The target is a YbgC/FadM family acyl-CoA thioesterase from Alphaproteobacteria.

Target sequence: MNNLSKSQAGNQTQNHIHALRVYWEDTDAAGIVYYANYLKYTERARSEILYAAGIDQTEMRETGGVVLAVRACNTEYHLPARLGDQLEVHTAVIAVKGASFELRQTVMRGIDALVVMDVRLACIDPISGKPARLPAQIKAVLSGTKV

Starting antibody Fv, numbered sequentially along each chain: VH: QVQLQESGPGLVKPSETLSLTCTVSGGSINKRGVSWGWIRQPPGKGLEWIGSILFEGIAYYNPSLKSRVTISVDTSKNQFSLKMNSMTAADTAVYYCARISPMYSDDPGARTGSAVDYWGQGTLVTVSS VL: QSALTQPPSVSGAPGQRVAISCTGSSANIGGGYTVHWYQQLPRTAPKLLIYGNSNRPSGVPDRFSGSQSGTSASLVITGLQPEDEADYFCQSTDQTRQMMVFGTGTKVTVL

A model of the two together, with the target as the first chain:
């Protein structure tokens, strides 16, 4: 439960929180996190949501025949993160459809919002590359009623 | 130009709940990356941050006040609000609503944080028995 | 302690230079978190005066300047004018407590 909402403020946002530290490898010559690395941070946060729900992505591919893939990403960079920063990725569900869903992921340093990212993911058949229906267990995790 | 205006009672009895509302005009409350906050100032004293909330519902509170404070957003009215339970005389202060925005720094070593770029005019709340 | 330390008051004659210190700890200013400054004229709300250690918002005269070093920050007013008589507050972020922290405030008196 502690990886779920601590900042629930009465809207539909689910407060899944993934904590991380900025390491040297994440930073560029200017001493800040290279902008593309925020995609790695938000990916880790999404994976941790699935792990907490007992969903194995390898099994989903091998047995379930589907994978999740990022189809679109809209990112706003407000403040840079630096070496040694302790960050939290907050993940909220925007929409869930039959073969896709949308998340808002906010990278926080303490009370400061550094990066705001809207991500659309699709469920696909990895052989054909075509859309596939979201597994029921994915829809359950994303519903917000389990948290 | 963004303007913030507090509204609510100026007098609260001890042990009761303070409810304040801040109306945002000249701009939208759902601006990404911006927080909406409450800051108070006891008469003749300094400023104390109570808490802040992003439009998405991510809220942070002063740890010393967290157990009795709730901040919420009403996007349909372009408003955010403060509830503070169990008021005492020590809570007598001018209460400001605030827009807290990311602020760039030219300092290459800096961890840039957010600052208050717009303040409400403030409303005095007196707790009197 | 959740406050940054400032001197309670400073004073100067018109045209003079005054400096206001703001002292924090490794959890805030000393950790590299930027310092912002607010001017509060009598019976008014504070207004942002300096942000990001040293940047001036549009409309703030260049006689106001800010700097940061170590665990401390400084606001300097050169060419002091009567309208500069106000309370001045610094502000930073405290990472350990995850909160916005303000300085104790400094009253500037113009003699």
């Amino acid at each position: 439960m502690n990886n779920l909402s601590k900042s629930q403020a009465g809207n539909q946002t689910q407060n899944h929180i993934h904590a991380l530290r900025v390491y040297w490898e994440d930073t560029d010559a200017a001493g800040i996190v290279y902008y593309a690395n925020y995609l790695k941070y938000t990916e880790r946060a999404r994976s941790e949501i699935l792990y907490a729900a007992g969903i194995d992505q390898t099994e989903m591919r091998e047995t379930g025949g589907v994978v999740l893939a990022v189809r679109a990403c809209n990112t706003e960079y407000h403040l840079p993160a630096r070496l040694g920063d302790q960050l939290e990725v907050h993940t909220a569900v925007i929409a869930v459809k039959g073969a896709s869903f949308e998340l808002r992921q906010t990278v926080m340093r303490g009370i400061d919002a550094l990066v705001v990212m809207d991500v659309r993911l699709a469920c696909i058949d990895p052989i054909s590359g075509k859309p596939a229906r979201l597994p029921a267990q994915i829809k359950a995790v994303l519903s917000g009623t389990k948290v | 130009q963004v303007q913030l205006q507090e509204s609510g009672p100026g007098l609260v009895k001890p042990s009761e709940t303070l409810s304040l509302t801040c109306t945002v005009s000249g701009g939208s409350i759902n601006k990404r990356g911006v927080s909406w906050g409450w800051i108070r100032q006891p008469p003749g004293k300094g400023l104390e941050w109570i808490g802040s909330i992003l439009f998405e519902g991510i809220a942070y509170y002063n740890p010393s006040l967290k157990s009795r404070v709730t901040i919420s957003v009403d996007t349909s009215k372009n408003q955010f609000s403060l509830k503070m339970n169990s008021m005492t005389a020590a809570d007598t202060a001018v209460y400001y609503c605030a827009r807290i925005s990311p602020m760039y720094s030219d300092d290459p070593g800096a961890r840039t944080g957010s600052a208050v770029d717009y303040w409400g005019q403030g409303t005095l709340v007196t707790v009197s028995s | 302690q959740s406050a940054l330390t400032q001197p309670p008051s400073v004073s100067g004659a018109p045209g003079q230079r005054v400096a206001i210190s703001c002292t924090g700890s490794s959890a805030n200013i000393g950790g590299g978190y930027t310092v912002h400054w607010y001017q509060q004229l009598p019976r008014t709300a504070p207004k942002l005066l300096i942000y990001g250690n040293s940047n001036r918002p549009s409309g703030v005269p260049d006689r106001f300047s800010g700097s940061q070093s170590g665990t401390s920050a400084s606001l300097v007013i050169t060419g002091l004018q009567p309208e500069d008589e106000a309370d001045y507050f610094c502000q930073s972020t405290d990472q350990t407590r995850q909160m916005m922290v303000f300085g104790t405030g400094t009253k500037v008196t113009v003699l």

All structures and binding effects described here are computed predictions, not measurements.

Problem: What does heavy-chain G33Y, in CDR-H1, do to the starting design?

Solution: Predicted binding is essentially unchanged, and the starting design stays. Glycine only grazes target His78, Ala113 and Val116, whereas tyrosine packs against His78. The pose shifts, and heavy-chain Arg32 gains a hydrogen bond to the target's Met117 backbone but loses its bond to Asn74 and its salt bridge with Glu76. These changes may offset each other.

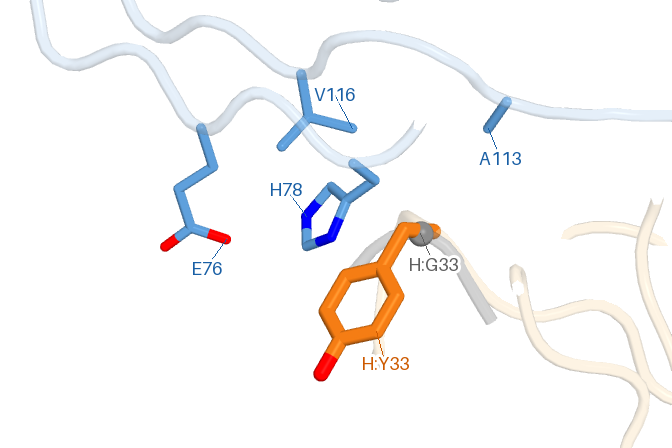
Heavy-chain G33Y, with the old side chain gray, the new one orange, and target Glu76, His78, Ala113 and Val116 blue. These views use one predicted model apiece and draw its polar contacts as dashes; the text follows the consensus of the predictions, so the two can differ.

Problem: How do heavy-chain E56D and I58D, both in CDR-H2, fare together?

Solution: The pair brings a large predicted loss and is discarded. Glu56 originally rests against target Arg104, and Ile58 against His90 and Thr106. The mutant has no reliable pose, so its contacts cannot be read. Putting a charge in place of isoleucine's nonpolar packing may be costly, but neither mutation is tested alone.

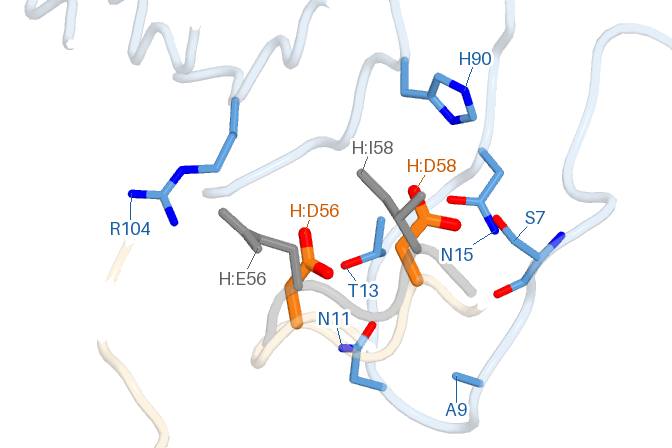
Heavy-chain E56D and I58D, laid onto the earlier pose near target Asn15, His90 and Arg104.

Problem: What follows from heavy-chain P102T in CDR-H3?

Solution: The mutant ranks far lower and is dropped. Proline packs against target His78 and Leu79, while threonine leaves the complex without a dependable model. Proline's ring restricts the backbone, so it may shape the loop as well as supply a nonpolar contact.

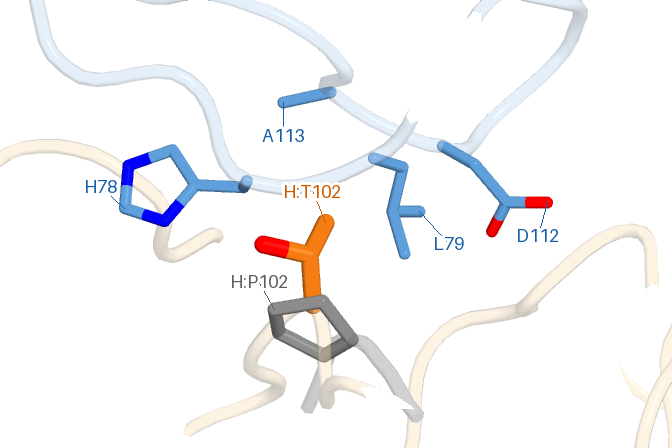
Heavy-chain P102T beside target His78 and Leu79.

Problem: What is the effect of heavy-chain S35I in CDR-H1?

Solution: Predicted binding stays about level, so serine remains. It skims target Ile111, and isoleucine also reaches Met108, Asp112 and Ala113, all only lightly. CDR-H2 picks up some packing, but its Tyr60 loses a hydrogen bond to the target's Gly110 backbone. The added bulk apparently finds no snug fit.

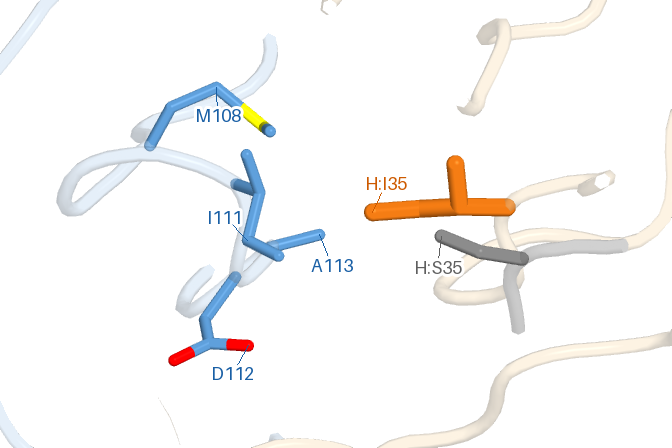
Heavy-chain S35I near target Met108, Ile111, Asp112 and Ala113.

Problem: What happens when heavy-chain R32I in CDR-H1 accompanies light-chain M100Y in CDR-L3?

Solution: The mutant ranks about the same, and neither mutation is kept. Heavy-chain Ile32 retains packing on target Arg104 and Val116 but gives up arginine's hydrogen bonds and its salt bridge with Glu76. Light-chain Tyr100 packs on target Ile111, which methionine only brushes, and hydrogen-bonds to Asp112. Heavy-chain Tyr60 loses bonds to target Glu88 and Gly110. Gains and losses may cancel.

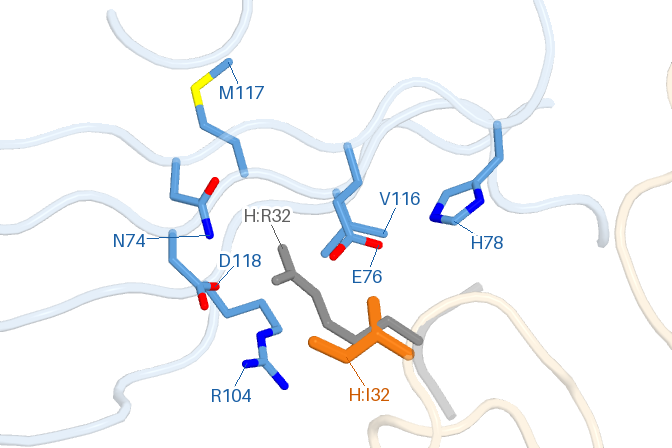
Heavy-chain R32I among target Asn74, Glu76, Arg104 and Val116.

Problem: How does light-chain Y33F, in CDR-L1, compare with the starting design?

Solution: Predicted binding is much the same, so tyrosine stays. Removing the hydroxyl turns a glancing contact with target Arg109 into packing. Both rings rank alike, suggesting that the hydroxyl matters little here.

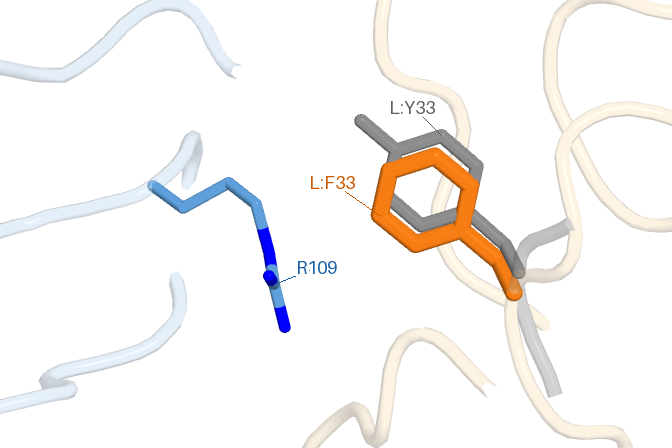
Light-chain Y33F beside target Arg109.

Problem: What does heavy-chain R111S do in CDR-H3?

Solution: There is no clear predicted gain or loss, and arginine is retained. It forms a salt bridge with target Asp85 and a hydrogen bond to the Leu83 backbone, whereas serine bonds to target Arg82. The pose shifts, adding bonds from heavy-chain Asn30 to target Arg104 and from the light-chain Gly31 backbone to target Arg82. These may compensate for the missing salt bridge.

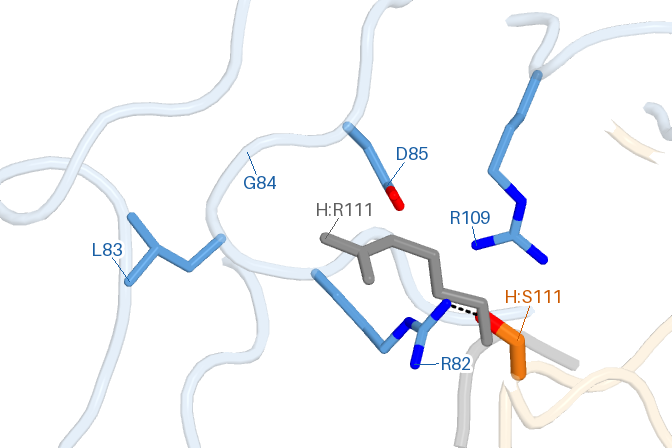
Heavy-chain R111S near target Arg82, Leu83 and Asp85.

Problem: What comes of combining heavy-chain R32K in CDR-H1 with P108Y in CDR-H3?

Solution: Predicted binding is improved, and this mutant becomes the best design so far. Lysine lacks arginine's hydrogen bonds to target Asn74 and Val116, but it keeps the Glu76 salt bridge and adds one with Asp118, a good match for a flexible, positive side chain. Heavy-chain Tyr108 preserves proline's backbone bond to target Arg82. Nearby, heavy-chain Tyr104 and Thr112 gain packing on target Pro80 and Leu79, respectively. The credit belongs to the pair, since neither mutation is isolated.

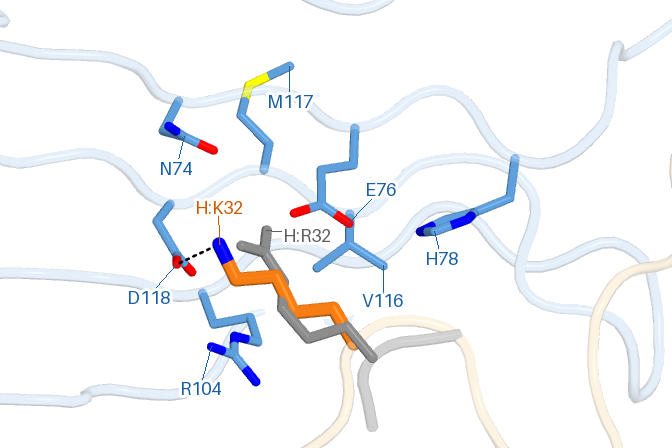
Heavy-chain R32K near target Glu76, Arg104, Val116 and Asp118.

Problem: How does this design respond to heavy-chain G33L in CDR-H1 plus L54P in CDR-H2?

Solution: Predicted binding is sharply reduced, and both are discarded. Leucine packs on target His78, Ala113 and Val116, which glycine hardly reaches, and proline keeps position 54's contact with target Met108. However, the pose moves, and heavy-chain Lys32 loses packing on target Glu76 and Arg104. Leucine may displace its neighbor, or proline may distort CDR-H2.

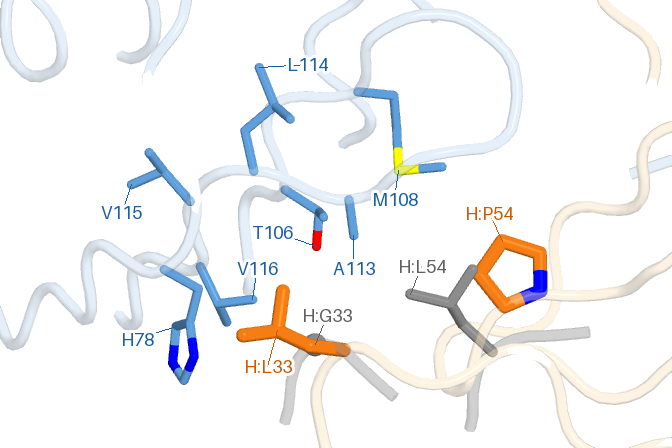
Heavy-chain G33L and L54P near target His78, Met108, Ala113 and Val116.

Problem: What about heavy-chain G33N alone?

Solution: It is predicted to impair binding severely, so glycine stays. Asparagine packs on target His78, but the pose shifts. Heavy-chain Lys32 loses packing on target Glu76, and heavy-chain Tyr60 loses its bond to the target's Gly110 backbone. Disturbing these neighbors seems to matter more than size alone, since the larger tyrosine is tolerated in the starting design.

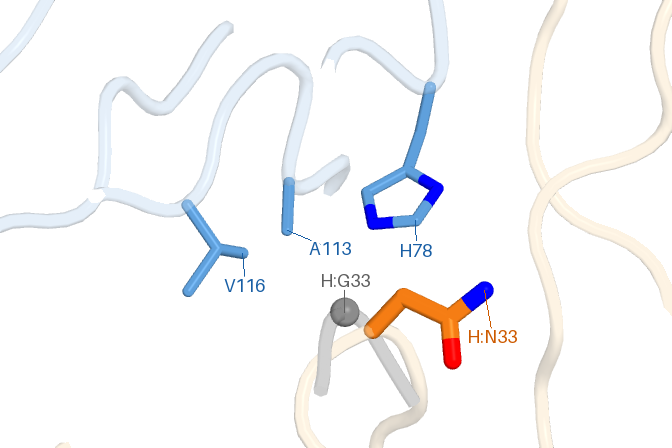
Heavy-chain G33N beside target His78, Ala113 and Val116.

Problem: What does an aromatic ring do in heavy-chain P102F?

Solution: The result is a large predicted loss, and proline remains. No trustworthy pose emerges to show whether phenylalanine keeps the packing on target His78 and Leu79. A small polar replacement and a large nonpolar one both fare badly, which points to a need for proline's particular shape.

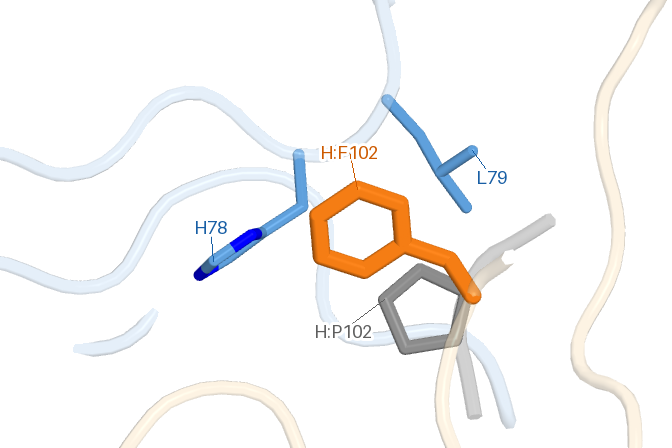
Heavy-chain P102F beside target His78 and Leu79.

Problem: How does heavy-chain G113K, in CDR-H3, fare?

Solution: It ranks lower than the best design so far and is set aside. Glycine lies lightly against target Leu79 and Asp112. Lysine also grazes target Arg109 but forms no salt bridge with Asp112. Heavy-chain Arg111 and Thr112 lose packing on target Arg109 and Leu79, respectively, suggesting that the long, charged side chain unsettles the loop.

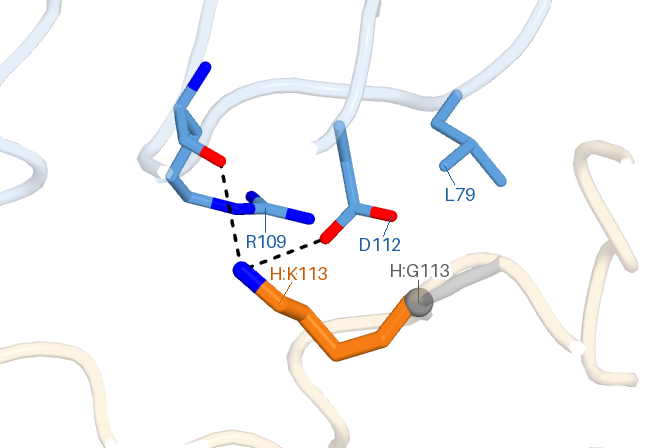
Heavy-chain G113K near target Leu79, Arg109 and Asp112.

Problem: What is the effect of heavy-chain A59I in CDR-H2?

Solution: This mutation gives a predicted gain and is carried forward. Alanine brushes target Gln8 and Ala9, while isoleucine makes no lasting target contact. Elsewhere, light-chain Thr93 gains packing on target Ile111, and heavy-chain Arg111 approaches the like-charged target Arg82. These contacts do not readily explain the gain, which may be indirect.

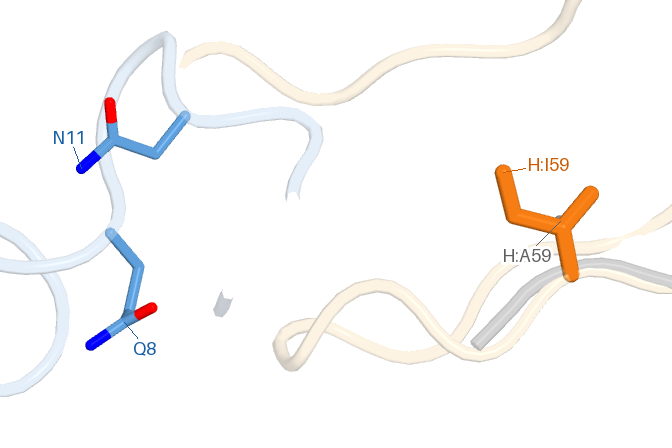
Heavy-chain A59I near target Gln8 and Asn11.

Problem: What happens when heavy-chain G57D is added in the same loop?

Solution: Predicted binding is improved, making this the best design so far. Glycine has no consistent target contact, whereas aspartate hydrogen-bonds to target Asn15 and packs against it and Val147. A carboxylate is a natural partner for asparagine's amide. As the pose shifts, heavy-chain Phe55 settles on target Arg104 and Val116, and heavy-chain Lys32 leaves the like-charged Arg104. Both the new bond and the rearrangement may help.

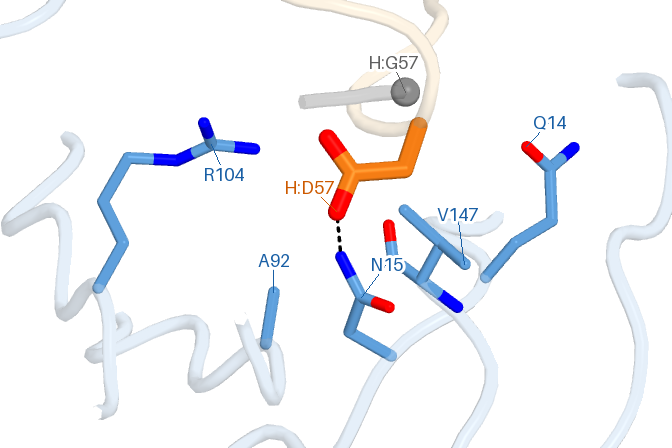
Heavy-chain G57D near target Asn15, Arg104 and Val147.

Problem: What does heavy-chain Y104L change in CDR-H3?

Solution: Predicted binding is effectively unchanged, and tyrosine is kept. In this design it only skims target His78 and Leu79, and leucine does likewise while also brushing Pro80. Neither side chain appears to carry much of the interface.

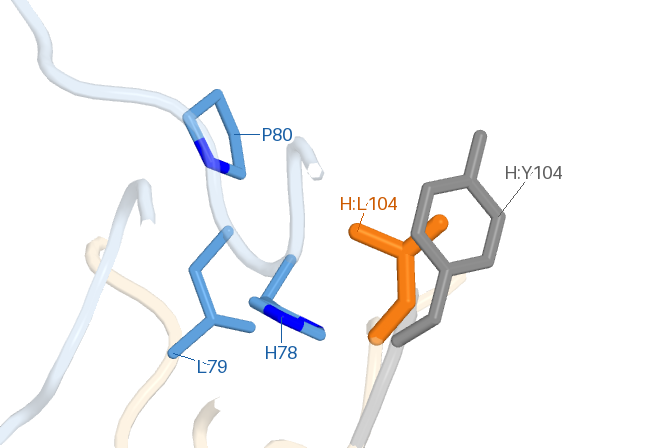
Heavy-chain Y104L near target His78, Leu79 and Pro80.

Problem: How do heavy-chain L54M and Y61T, both in CDR-H2, perform together?

Solution: The mutant ranks about level and is not adopted. Methionine packs on target Ala113 where leucine packs on Met108, and threonine loses tyrosine's backbone bond to target Asn11. Heavy-chain Tyr60 gains a bond to target His90, while heavy-chain Gly109 loses one to target Arg82. The exchanges seem to balance.

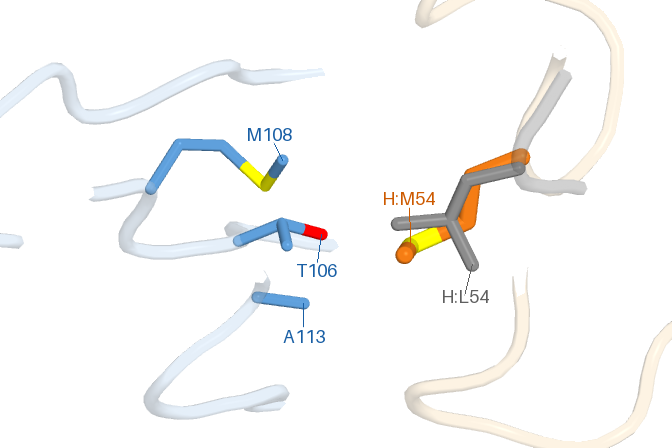
Heavy-chain L54M near target Thr106, Met108 and Ala113.

Problem: What follows from a positive charge in CDR-H1, through heavy-chain G33R?

Solution: The mutation is predicted to impair binding and is dropped. Arginine packs on target His78, which glycine merely grazes. However, heavy-chain Lys32 loses packing on target Glu76 and Val116, and heavy-chain Tyr108 loses it on target Ile32. Every mutant at position 33 gains His78 packing while costing position 32 contact with Glu76, which may explain why none ranks higher.

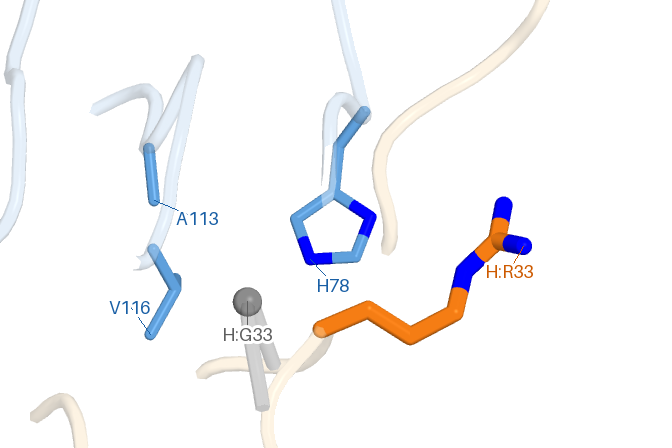
Heavy-chain G33R beside target His78, Ala113 and Val116.

The best design overall carries heavy-chain R32K, G57D, A59I and P108Y, with the light chain unchanged. It ranks far higher than the starting design, and its interface is predicted with confidence.

Final sequences: VH: QVQLQESGPGLVKPSETLSLTCTVSGGSINKKGVSWGWIRQPPGKGLEWIGSILFEDIIYYNPSLKSRVTISVDTSKNQFSLKMNSMTAADTAVYYCARISPMYSDDYGARTGSAVDYWGQGTLVTVSS VL: QSALTQPPSVSGAPGQRVAISCTGSSANIGGGYTVHWYQQLPRTAPKLLIYGNSNRPSGVPDRFSGSQSGTSASLVITGLQPEDEADYFCQSTDQTRQMMVFGTGTKVTVL

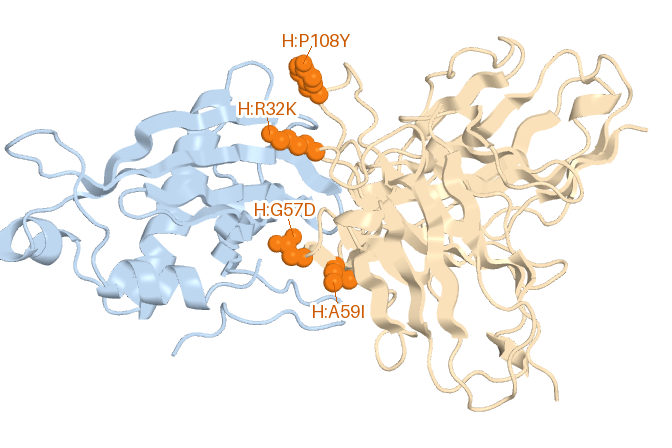
The final complex, with the target pale blue, the binder pale orange and the side chains that differ from the start as orange spheres.

Against this target, the predictions favor an interface carried mostly by the heavy chain. In CDR-H1, they favor lysine at 32, packing on target Glu76 and Val116 and pairing with Asp118, although it is tested only together with heavy-chain Tyr108.

In CDR-H2, the preferred design lays nonpolar and aromatic side chains on the target's strands and adjoining loop: heavy-chain Leu54 on Met108, Phe55 on Arg104 and Val116, Ile58 on His90, Thr106 and Met108, and Tyr60 on Gly110 and Ile111. Heavy-chain Asp57 supplies a hydrogen-bond acceptor for target Asn15, and heavy-chain Ile59 is favored despite lacking a steady contact.

In CDR-H3, the predictions strongly favor proline at 102, against target His78 and Leu79. Heavy-chain Tyr108 packs on target Ala30 and Ile32, while the loop's backbone bonds to target Arg82, Arg109 and Asp112. Heavy-chain Arg111 pairs with target Asp85, though serine ranks similarly in the starting design. Light-chain Thr93 adds a hydrogen bond to target Asp112.

The predictions argue against replacing heavy-chain Pro102, putting lysine at heavy-chain 113, or placing aspartates at heavy-chain 56 and 58 together. They also favor leaving heavy-chain Gly33 alone, because added contact there tends to come at its neighbor's expense.